Tuning an antibody Fv against a YCII-related protein

The surface this antibody covers belongs to a YCII-related domain-containing protein from Solirubrobacterales. It consists of a helix with exposed aromatic and polar side chains, the partly acidic loop that follows it, and a neighbouring patch formed by the N-terminus and another helix. All structures and binding changes described here are computed predictions, not experimental observations.

Target sequence: MPSFLFSFRAPRDYAPTADTRADWNGFFQGLSPHLEDIGNPIFSRQSVGETGGATVLGGYTLINAGSLEEARELAAGCPLVTRGGGVEIGEITPLSEMPGATRAGSQTTTA

Starting Fv: VH: EVQLVQSGAEVKKPGASVKVSCKASGYNIERQFLYWVRQAPGQGLEWIGEILPQYDMTNFNEKFKSRATLTVDTSTSTAYLELSSLRSEDTAVYYCARGAERTYWGQGTLVTVSS VL: DIQMTQSPSSLSASVGDRVTITCKASQNINFKLAWFQQKPGKAPKGLIYSSSYLYSGVPSRFSGSGSGTDFTLTISSLQPEDFATYYCQQYYGGRSTFGQGTKVEIK

A model of the two together, with the target as the first chain:
């Protein structure tokens, strides 16, 4: 099952409240069969190079899903989507599938 | 190789408590949901609740909320269901399951409550 | 709590038949529905998550569909090993419930 990164993009003035915490708990609980790693919130950040935009890095979660479209549908419940932020979704490419990743002796002969 | 291995069968009297264990291997128990289900003899599946050990995030079936406690000992990778004030209706096989992929279930623990 | 109602409670079918099991939620649960298979004396086994996605190792004759309140599990060509009880489960909002089950018997 493919893995996806949810990169949470918060508005620059985002401030957690009791209401937002409840929304986040509901979001993660609704992800339970897909949740590979709940991840972490991110409050301290710096940038090198071009990373600009209206939103900032606010945290991450790893999920399993059957497709990028399913991952997008799962992300739609993220509390940031209605609060001026959102979710940037990436399908994780295993290093074994990268160009030039094949090594001698690592390939299993087919039966 | 995700494995969930549960503690052995228990026989209890009404009013007692039981604590069922579920030892996880092959993944990090702290960062995923683990949930509990029971099945009374000849009956369907009944969801009890779930726990994400990081931040102790839990959800319960309201029927069990006052009597059930879910915990995880991360040092042993072991989840626990404790059910108090047992009644004969609590006689069931109790299962744990990994929340990320529901194909990984424990083998079940029979709890029998009788006078 | 969200009630899940399965239909039928049981059915009999022949090897090779197309079998359809339905599950109705008492409120909108979006896609948050899973299907499980359980054989006598065994732990349940996951078949489908998020309404339509197969778990790894599940045969392609199993399929799921639906969103909102109405969901369907289909077995396109029933095999002898498909004799089991099937359950739907909603996991919307973190408080999960199961349907009452559908027993599939081979004629």
């Amino acid at each position: 099952m493919p893995s996806f990164l949810f990169s949470f993009r918060a508005p620059r003035d985002y401030a957690p409240t009791a209401d937002t915490r409840a929304d986040w708990n509901g979001f993660f609980q609704g992800l339970s069969p897909h949740l590979e790693d709940i991840g972490n919130p991110i409050f301290s950040r710096q940038s090198v190079g071009e990373t600009g935009g209206a939103t900032v890095l606010g945290g991450y979660t790893l999920i399993n899903a059957g497709s990028l479209e399913e991952a997008r549908e799962l992300a739609a419940g993220c509390p940031l989507v209605t609060r001026g932020g959102g979710v940037e979704i990436g399908e994780i490419t295993p290093l074994s599938e990268m160009p030039g990743a094949t090594r001698a002796g690592s390939q299993t002969t087919t039966a | 190789e995700v494995q969930l291995v549960q503690s052995g069968a228990e026989v209890k009297k009404p009013g007692a408590s039981v604590k069922v264990s579920c030892k996880a291997s092959g993944y990090n128990i702290e960062r995923q949901f683990l949930y509990w289900v029971r099945q009374a003899p000849g009956q369907g599946l009944e969801w009890i609740g779930e726990i994400l050990p990081q931040y102790d995030m839990t959800n319960f079936n309201e029927k069990f909320k006052s009597r059930a406690t879910l915990t995880v000992d991360t040092s042993t990778s072991t989840a626990y269901l404790e059910l108090s004030s047992l009644r004969s209706e609590d006689t069931a096989v109790y299962y744990c399951a990994r929340g990320a992929e529901r194909t990984y279930w424990g083998q079940g623990t029979l709890v029998t409550v009788s006078s | 709590d969200i009630q899940m109602t399965q239909s039928p409670s049981s059915l009999s079918a022949s090897v090779g038949d197309r079998v359809t099991i339905t599950c109705k939620a008492s409120q909108n649960i979006n896609f948050k529905l899973a299907w499980f298979q359980q054989k006598p004396g065994k732990a349940p086994k996951g078949l489908i998550y998020s309404s339509s996605y197969l778990y790894s190792g599940v045969p392609s004759r199993f399929s799921g569909s639906g969103s909102g309140t109405d969901f369907t599990l289909t077995i396109s060509s029933l095999q002898p090993e498909d004799f089991a009880t099937y359950y739907c489960q909603q996991y919307y909002g973190g408080r999960s419930t199961f349907g009452q089950g559908t027993k599939v018997e081979i004629k």

Numbering is sequential along each chain, with no antibody scheme applied. Antibody residues are labelled heavy-chain or light-chain, and the unlabelled residues they contact belong to the target.

1. The first candidate is R to S at heavy-chain position 31, in CDR-H1. The arginine forms a salt bridge with D37, pairs its backbone with that of I38, and hydrogen-bonds to N40, Y60 and the G39 backbone. Swap in serine and the predicted binding ends up far weaker. No reliable bound arrangement emerges, probably because serine has neither the reach nor the charge to hold this loop.

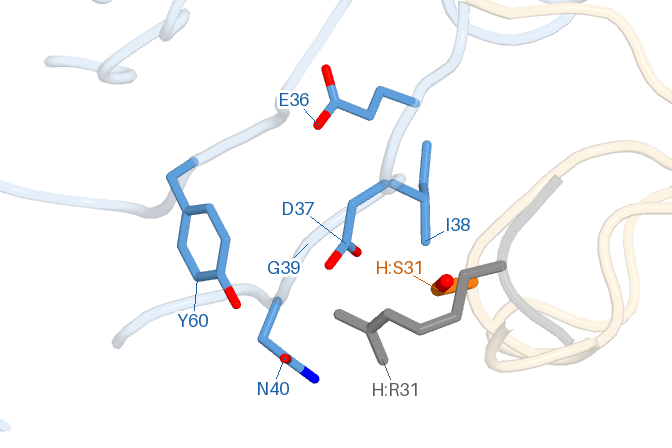
R to S at heavy-chain position 31, with the old side chain gray, the new one orange, and target residues including D37, N40 and Y60 blue. Throughout, dashed lines are the polar contacts of just the one model drawn; the text goes by what most predictions agree on, which may be fewer bonds.

2. This candidate combines heavy-chain R to T at position 31 with G to Q at 99 and A to H at 100, both in CDR-H3. The arginine holds the D37 loop, while the small residues only graze the region around S32 and P33. Put simply, the Fv is predicted to stick less tightly. The glutamine meets P33 and the histidine reaches H34 through E36 and N64, but threonine keeps only a faint touch on I38. Losing the arginine's network plausibly outweighs the gains.

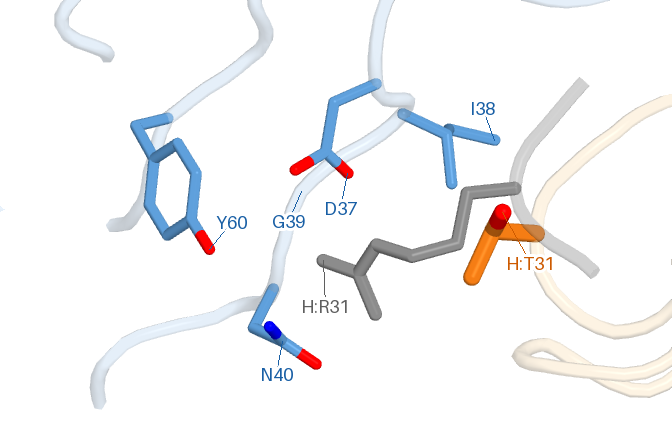
R to T at heavy-chain position 31, beside target D37, I38 and N40.

3. Next come A to M at heavy-chain position 100, Y to G at light-chain 49, and Y to R at light-chain 91. The alanine skims S32, P33 and L35, and the tyrosines rest on M1 and P33 respectively. With these mutations, the modelled complex forms about as readily, so the starting design stays. Methionine reaches E36, arginine keeps P33 and bonds to S32, and glycine nearly lets go of M1. Gains and losses may cancel.

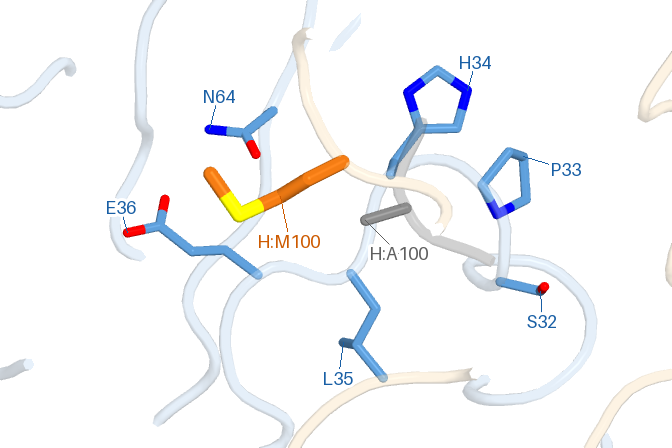
A to M at heavy-chain position 100, near target S32 through E36 and N64.

4. Here the mutation is G to R at heavy-chain position 99, where glycine lightly brushes S32, P33 and H34. The change seems to hurt predicted binding badly. The Fv finds no dependable placement, which suggests that a long, charged side chain fits poorly against the end of the helix.

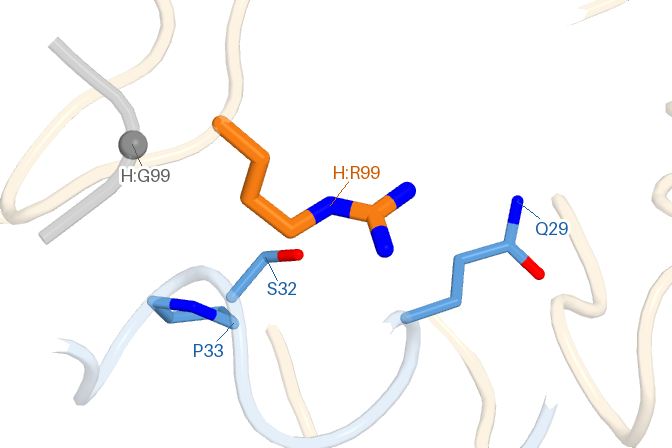
G to R at heavy-chain position 99, with target Q29, S32 and P33.

5. R to D at heavy-chain position 31 replaces the salt-bridge partner of D37. As a variant of the running best, this is a far weaker binder in the prediction. There is no trustworthy complex to inspect, but a short acid would likely forfeit the arginine's side-chain bonds and repel D37.

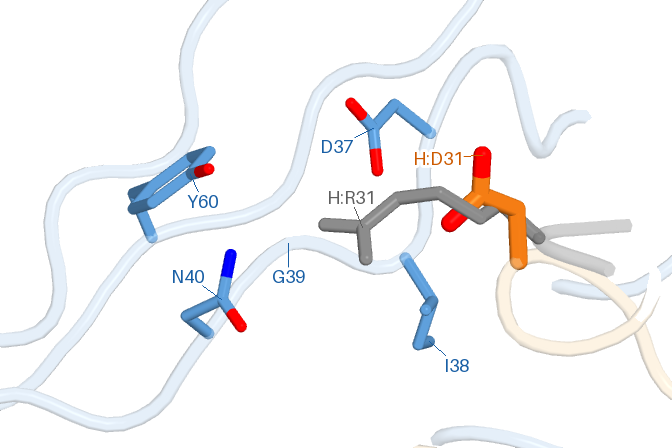
R to D at heavy-chain position 31, beside target D37, N40 and Y60.

6. Y to T at light-chain position 49 alters a framework residue lying against M1. Swap in threonine and the Fv ends up a stronger predicted binder, becoming the running best. Threonine still contacts M1, and light-chain Y53 now joins it. A smaller side chain may let its neighbours settle around the N-terminus.

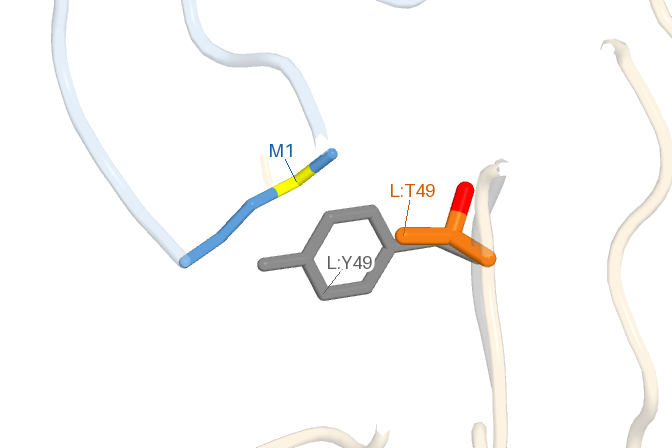
Y to T at light-chain position 49 beside target M1, with the old binder laid onto the new pose.

7. This candidate has heavy-chain L to F at position 52 and M to G at 57, plus light-chain S to H at 50. The leucine touches I38, the methionine lies along the helix around N25 and F28, and the serine bonds to E70. Put simply, the Fv is expected to stick far less tightly. No convincing complex results, so the cause is uncertain. Crowding by the larger rings and loss of the methionine's packing are both plausible.

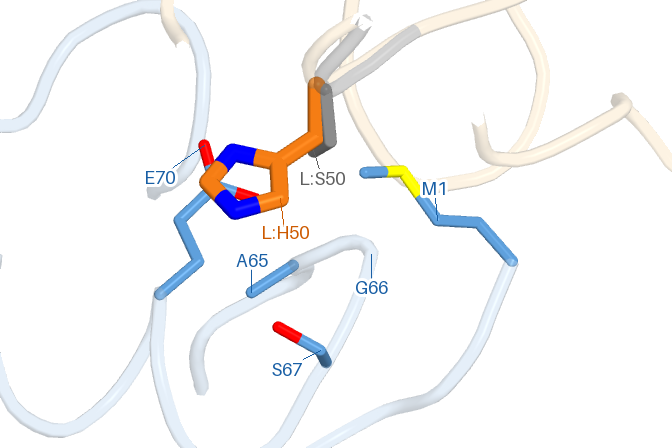
S to H at light-chain position 50 near target M1, G66 and E70, with the variant laid onto the earlier design's pose.

8. R to K at heavy-chain position 31 replaces the arginine that contacts D37 through N40 and Y60. Upon this mutation, the computed complex forms about as readily, and the running best keeps arginine. Lysine preserves the D37 salt bridge, the I38 backbone pairing and the N40 bond, while dropping G39 and Y60. In this background, a long cation appears sufficient.

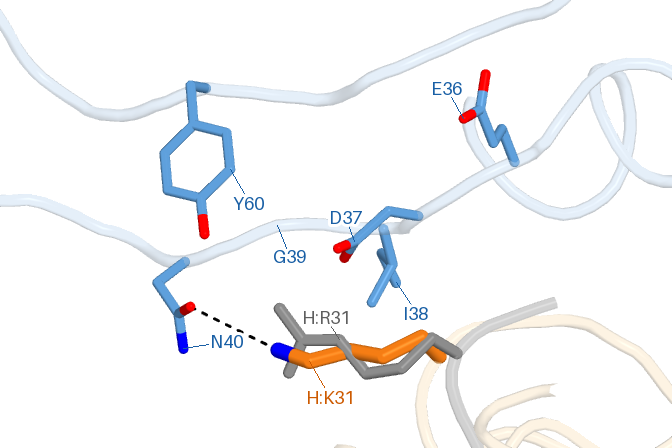
R to K at heavy-chain position 31, with target E36 through N40 and Y60.

9. F to L at heavy-chain position 33 changes a CDR-H1 ring that sits against Q29, S32 and L35. The change seems to hurt modelled binding. Leucine retains only S32, although heavy-chain A100 gains a backbone bond to P33. The smaller side chain probably covers too little of the helix.

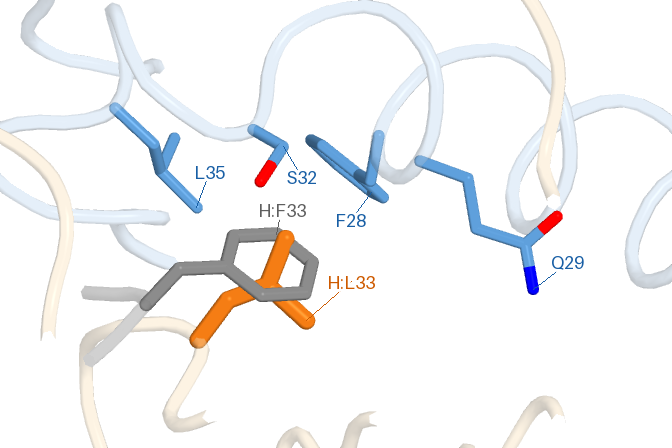
F to L at heavy-chain position 33, facing target F28, Q29, S32 and L35.

10. F to W at heavy-chain position 33 replaces the same ring over Q29, S32 and L35. This variant is a stronger predicted binder and becomes the running best. Tryptophan lies against F28, Q29 and S32 and hydrogen-bonds to the F28 backbone. Nearby, heavy-chain Q32 shifts its packing from E36 to L35, and heavy-chain E50 bonds to Q29. The indole likely suits this spot by combining a broad face with an NH donor.

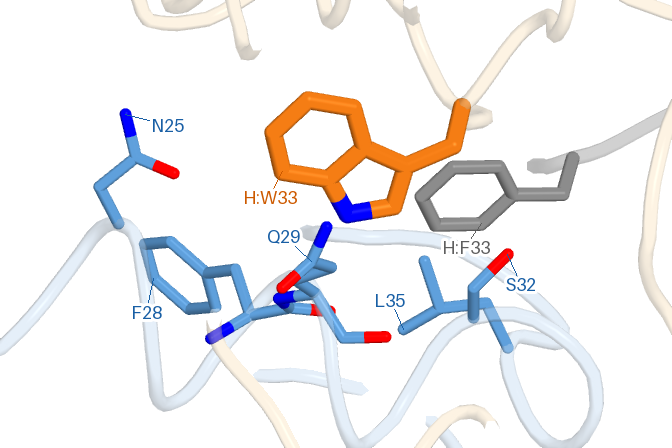
F to W at heavy-chain position 33, facing target F28, Q29 and S32.

11. The heavy chain now takes E to F at position 30, Y to K at 55, and M to V at 57. The glutamate hardly reaches I38. The tyrosine covers F28, I38 and P41 while its backbone bonds to R21, and the methionine spans R21, W24, N25 and F28. Swap these in and the Fv ends up a far weaker predicted binder. Phenylalanine finds no lasting partner, lysine keeps just F28 and I38, and valine touches N25 and Q29. Thinner CDR-H2 coverage is a likely cause, though no mutation is isolated.

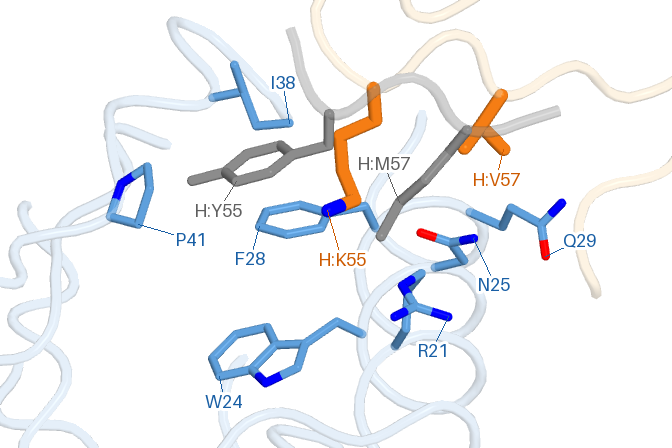
Heavy-chain Y to K at position 55 and M to V at 57, with target R21, W24, F28, I38 and P41.

12. R to K at heavy-chain position 31 returns, now alongside heavy-chain W33. Here the arginine engages D37, I38 and N40. Put simply, lysine is predicted to make this Fv stick less tightly. It still touches D37 and bonds along the loop, but the salt bridge is gone, and heavy-chain Q32 loses L35. Whether lysine can stand in for arginine apparently depends on its neighbours.

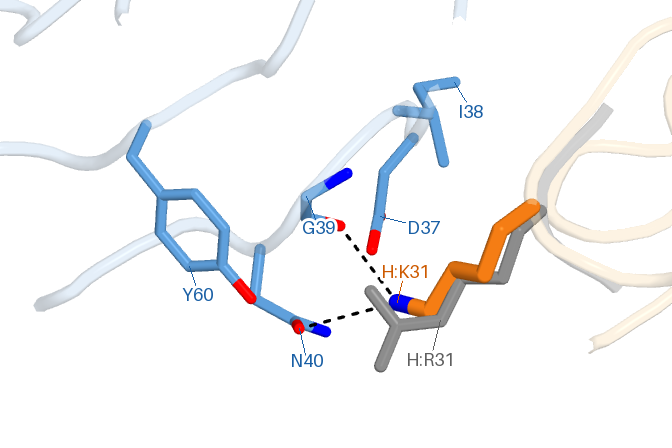
R to K at heavy-chain position 31, beside target D37 through N40.

13. This candidate carries heavy-chain Q to V at position 54 and A to W at 100, with light-chain Y to W at 53. The glutamine contacts I38 and bonds to the G39 backbone, the alanine sits loosely by P33, and the tyrosine touches M1. With these mutations, the modelled complex forms far less readily. The Fv shifts, putting valine by P16, R21 and F43 and the new heavy-chain tryptophan on N40, while the light-chain one has no stable partner. Added bulk and the lost G39 bond may together dislodge it.

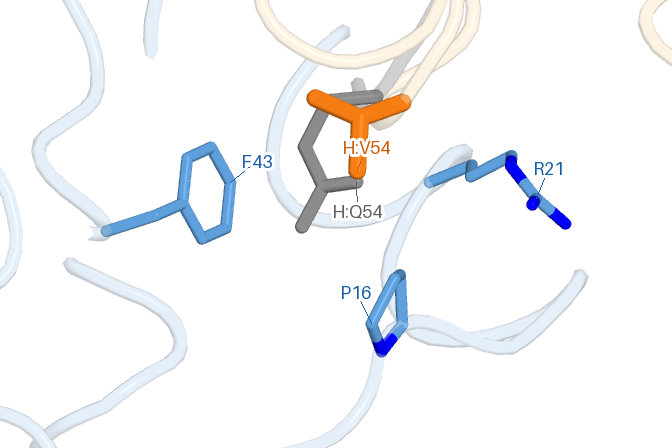
Q to V at heavy-chain position 54 near target P16, R21 and F43, with the old binder laid onto the new pose.

14. Next are heavy-chain L to A at position 52, G to P at 99, and E to K at 101. The leucine touches F28 and I38, the glycine grazes S32 and P33, and the glutamate contacts M1 and N64 while pairing backbones with P33. The combination seems to help predicted binding and becomes the running best. Alanine makes little contact, proline rests on S32, and lysine keeps P33 and N64 while reaching E36. Proline may stiffen CDR-H3, and a cation should suit the acidic E36, but the credit belongs to the set.

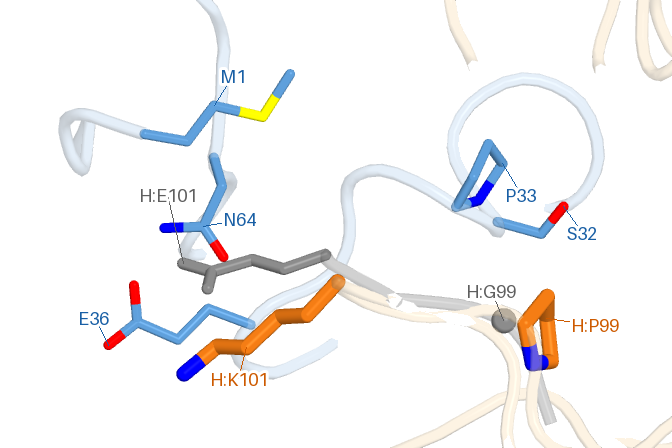
Heavy-chain E to K at position 101 and G to P at 99, with target S32, P33, E36 and N64.

15. T to Y at light-chain position 49 restores the original residue where threonine now only skims M1 and P33. As a variant of the running best, it is a weaker computed binder. Tyrosine presses on M1, P33 and H34, but hydrogen bonds disappear from heavy-chain K101 to P33, light-chain S50 to E70, and light-chain Y91 to H34. The ring probably gains its contacts at its neighbours' expense.

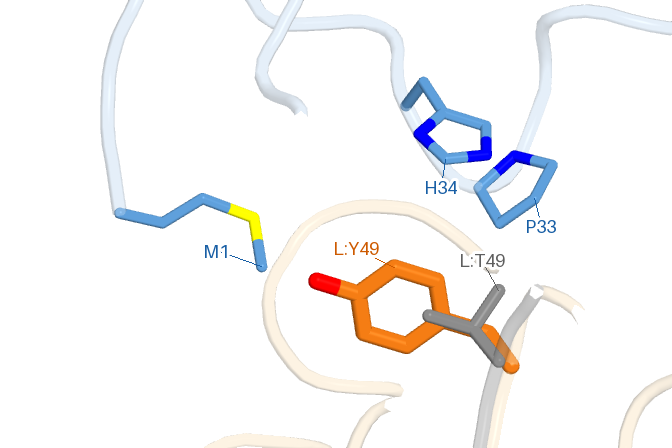
T to Y at light-chain position 49, beside target M1, P33 and H34.

16. This candidate joins heavy-chain R to K at position 31 and Q to N at 54 with light-chain G to N at 94. The arginine holds D37, I38 and N40, the glutamine meets I38 and G39, and the glycine's backbone bonds to Q29. Swap these in and predicted binding ends up weaker. Lysine keeps the salt bridge but loses N40, which heavy-chain N54 picks up. Light-chain N94 loses the Q29 bond and only brushes the helix. Either loss could contribute.

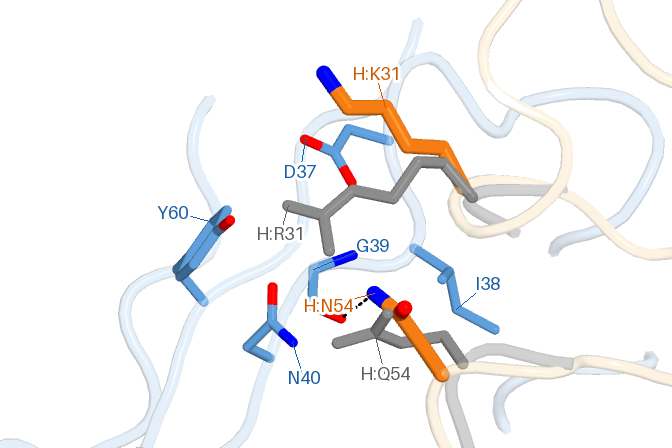
Heavy-chain R to K at position 31 and Q to N at 54, with target D37 through N40.

The overall best is candidate 14, predicted to bind far better than the starting Fv. It carries light-chain Y to T at position 49, and heavy-chain F to W at 33, L to A at 52, G to P at 99, and E to K at 101.

Final Fv: VH: EVQLVQSGAEVKKPGASVKVSCKASGYNIERQWLYWVRQAPGQGLEWIGEIAPQYDMTNFNEKFKSRATLTVDTSTSTAYLELSSLRSEDTAVYYCARPAKRTYWGQGTLVTVSS VL: DIQMTQSPSSLSASVGDRVTITCKASQNINFKLAWFQQKPGKAPKGLITSSSYLYSGVPSRFSGSGSGTDFTLTISSLQPEDFATYYCQQYYGGRSTFGQGTKVEIK

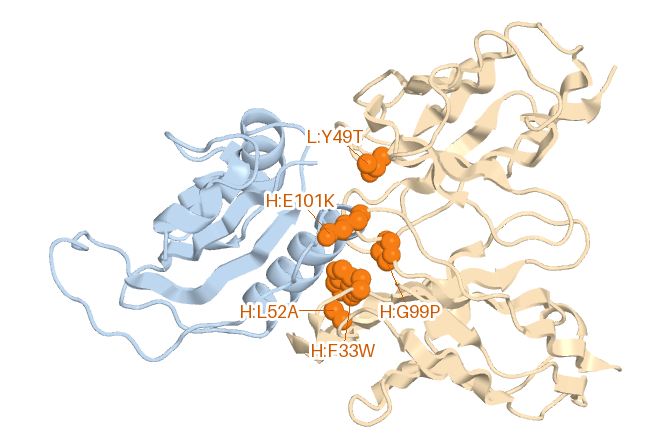
The final complex, with the target pale blue, the binder pale orange, and side chains that differ from the start shown as orange spheres.

So what does this target want? Along the D37 to N40 loop, the predictions favor arginine at heavy-chain position 31, with lysine an unreliable substitute. Over the helix around F28, they favor broad hydrophobic side chains: tryptophan at heavy-chain 33 and, on less direct evidence, heavy-chain Y55 and M57. Heavy-chain A52, P99 and K101 are favored as a group, which places a positive charge near E36. Beside M1, compact threonine is preferred to tyrosine at light-chain 49, apparently leaving neighbouring hydrogen bonds intact.

The predictions argue against short or acidic residues at heavy-chain 31, leucine at heavy-chain 33, and arginine at heavy-chain 99. Be wary, too, of bulk that adds contacts of its own while displacing the hydrogen bonds around it.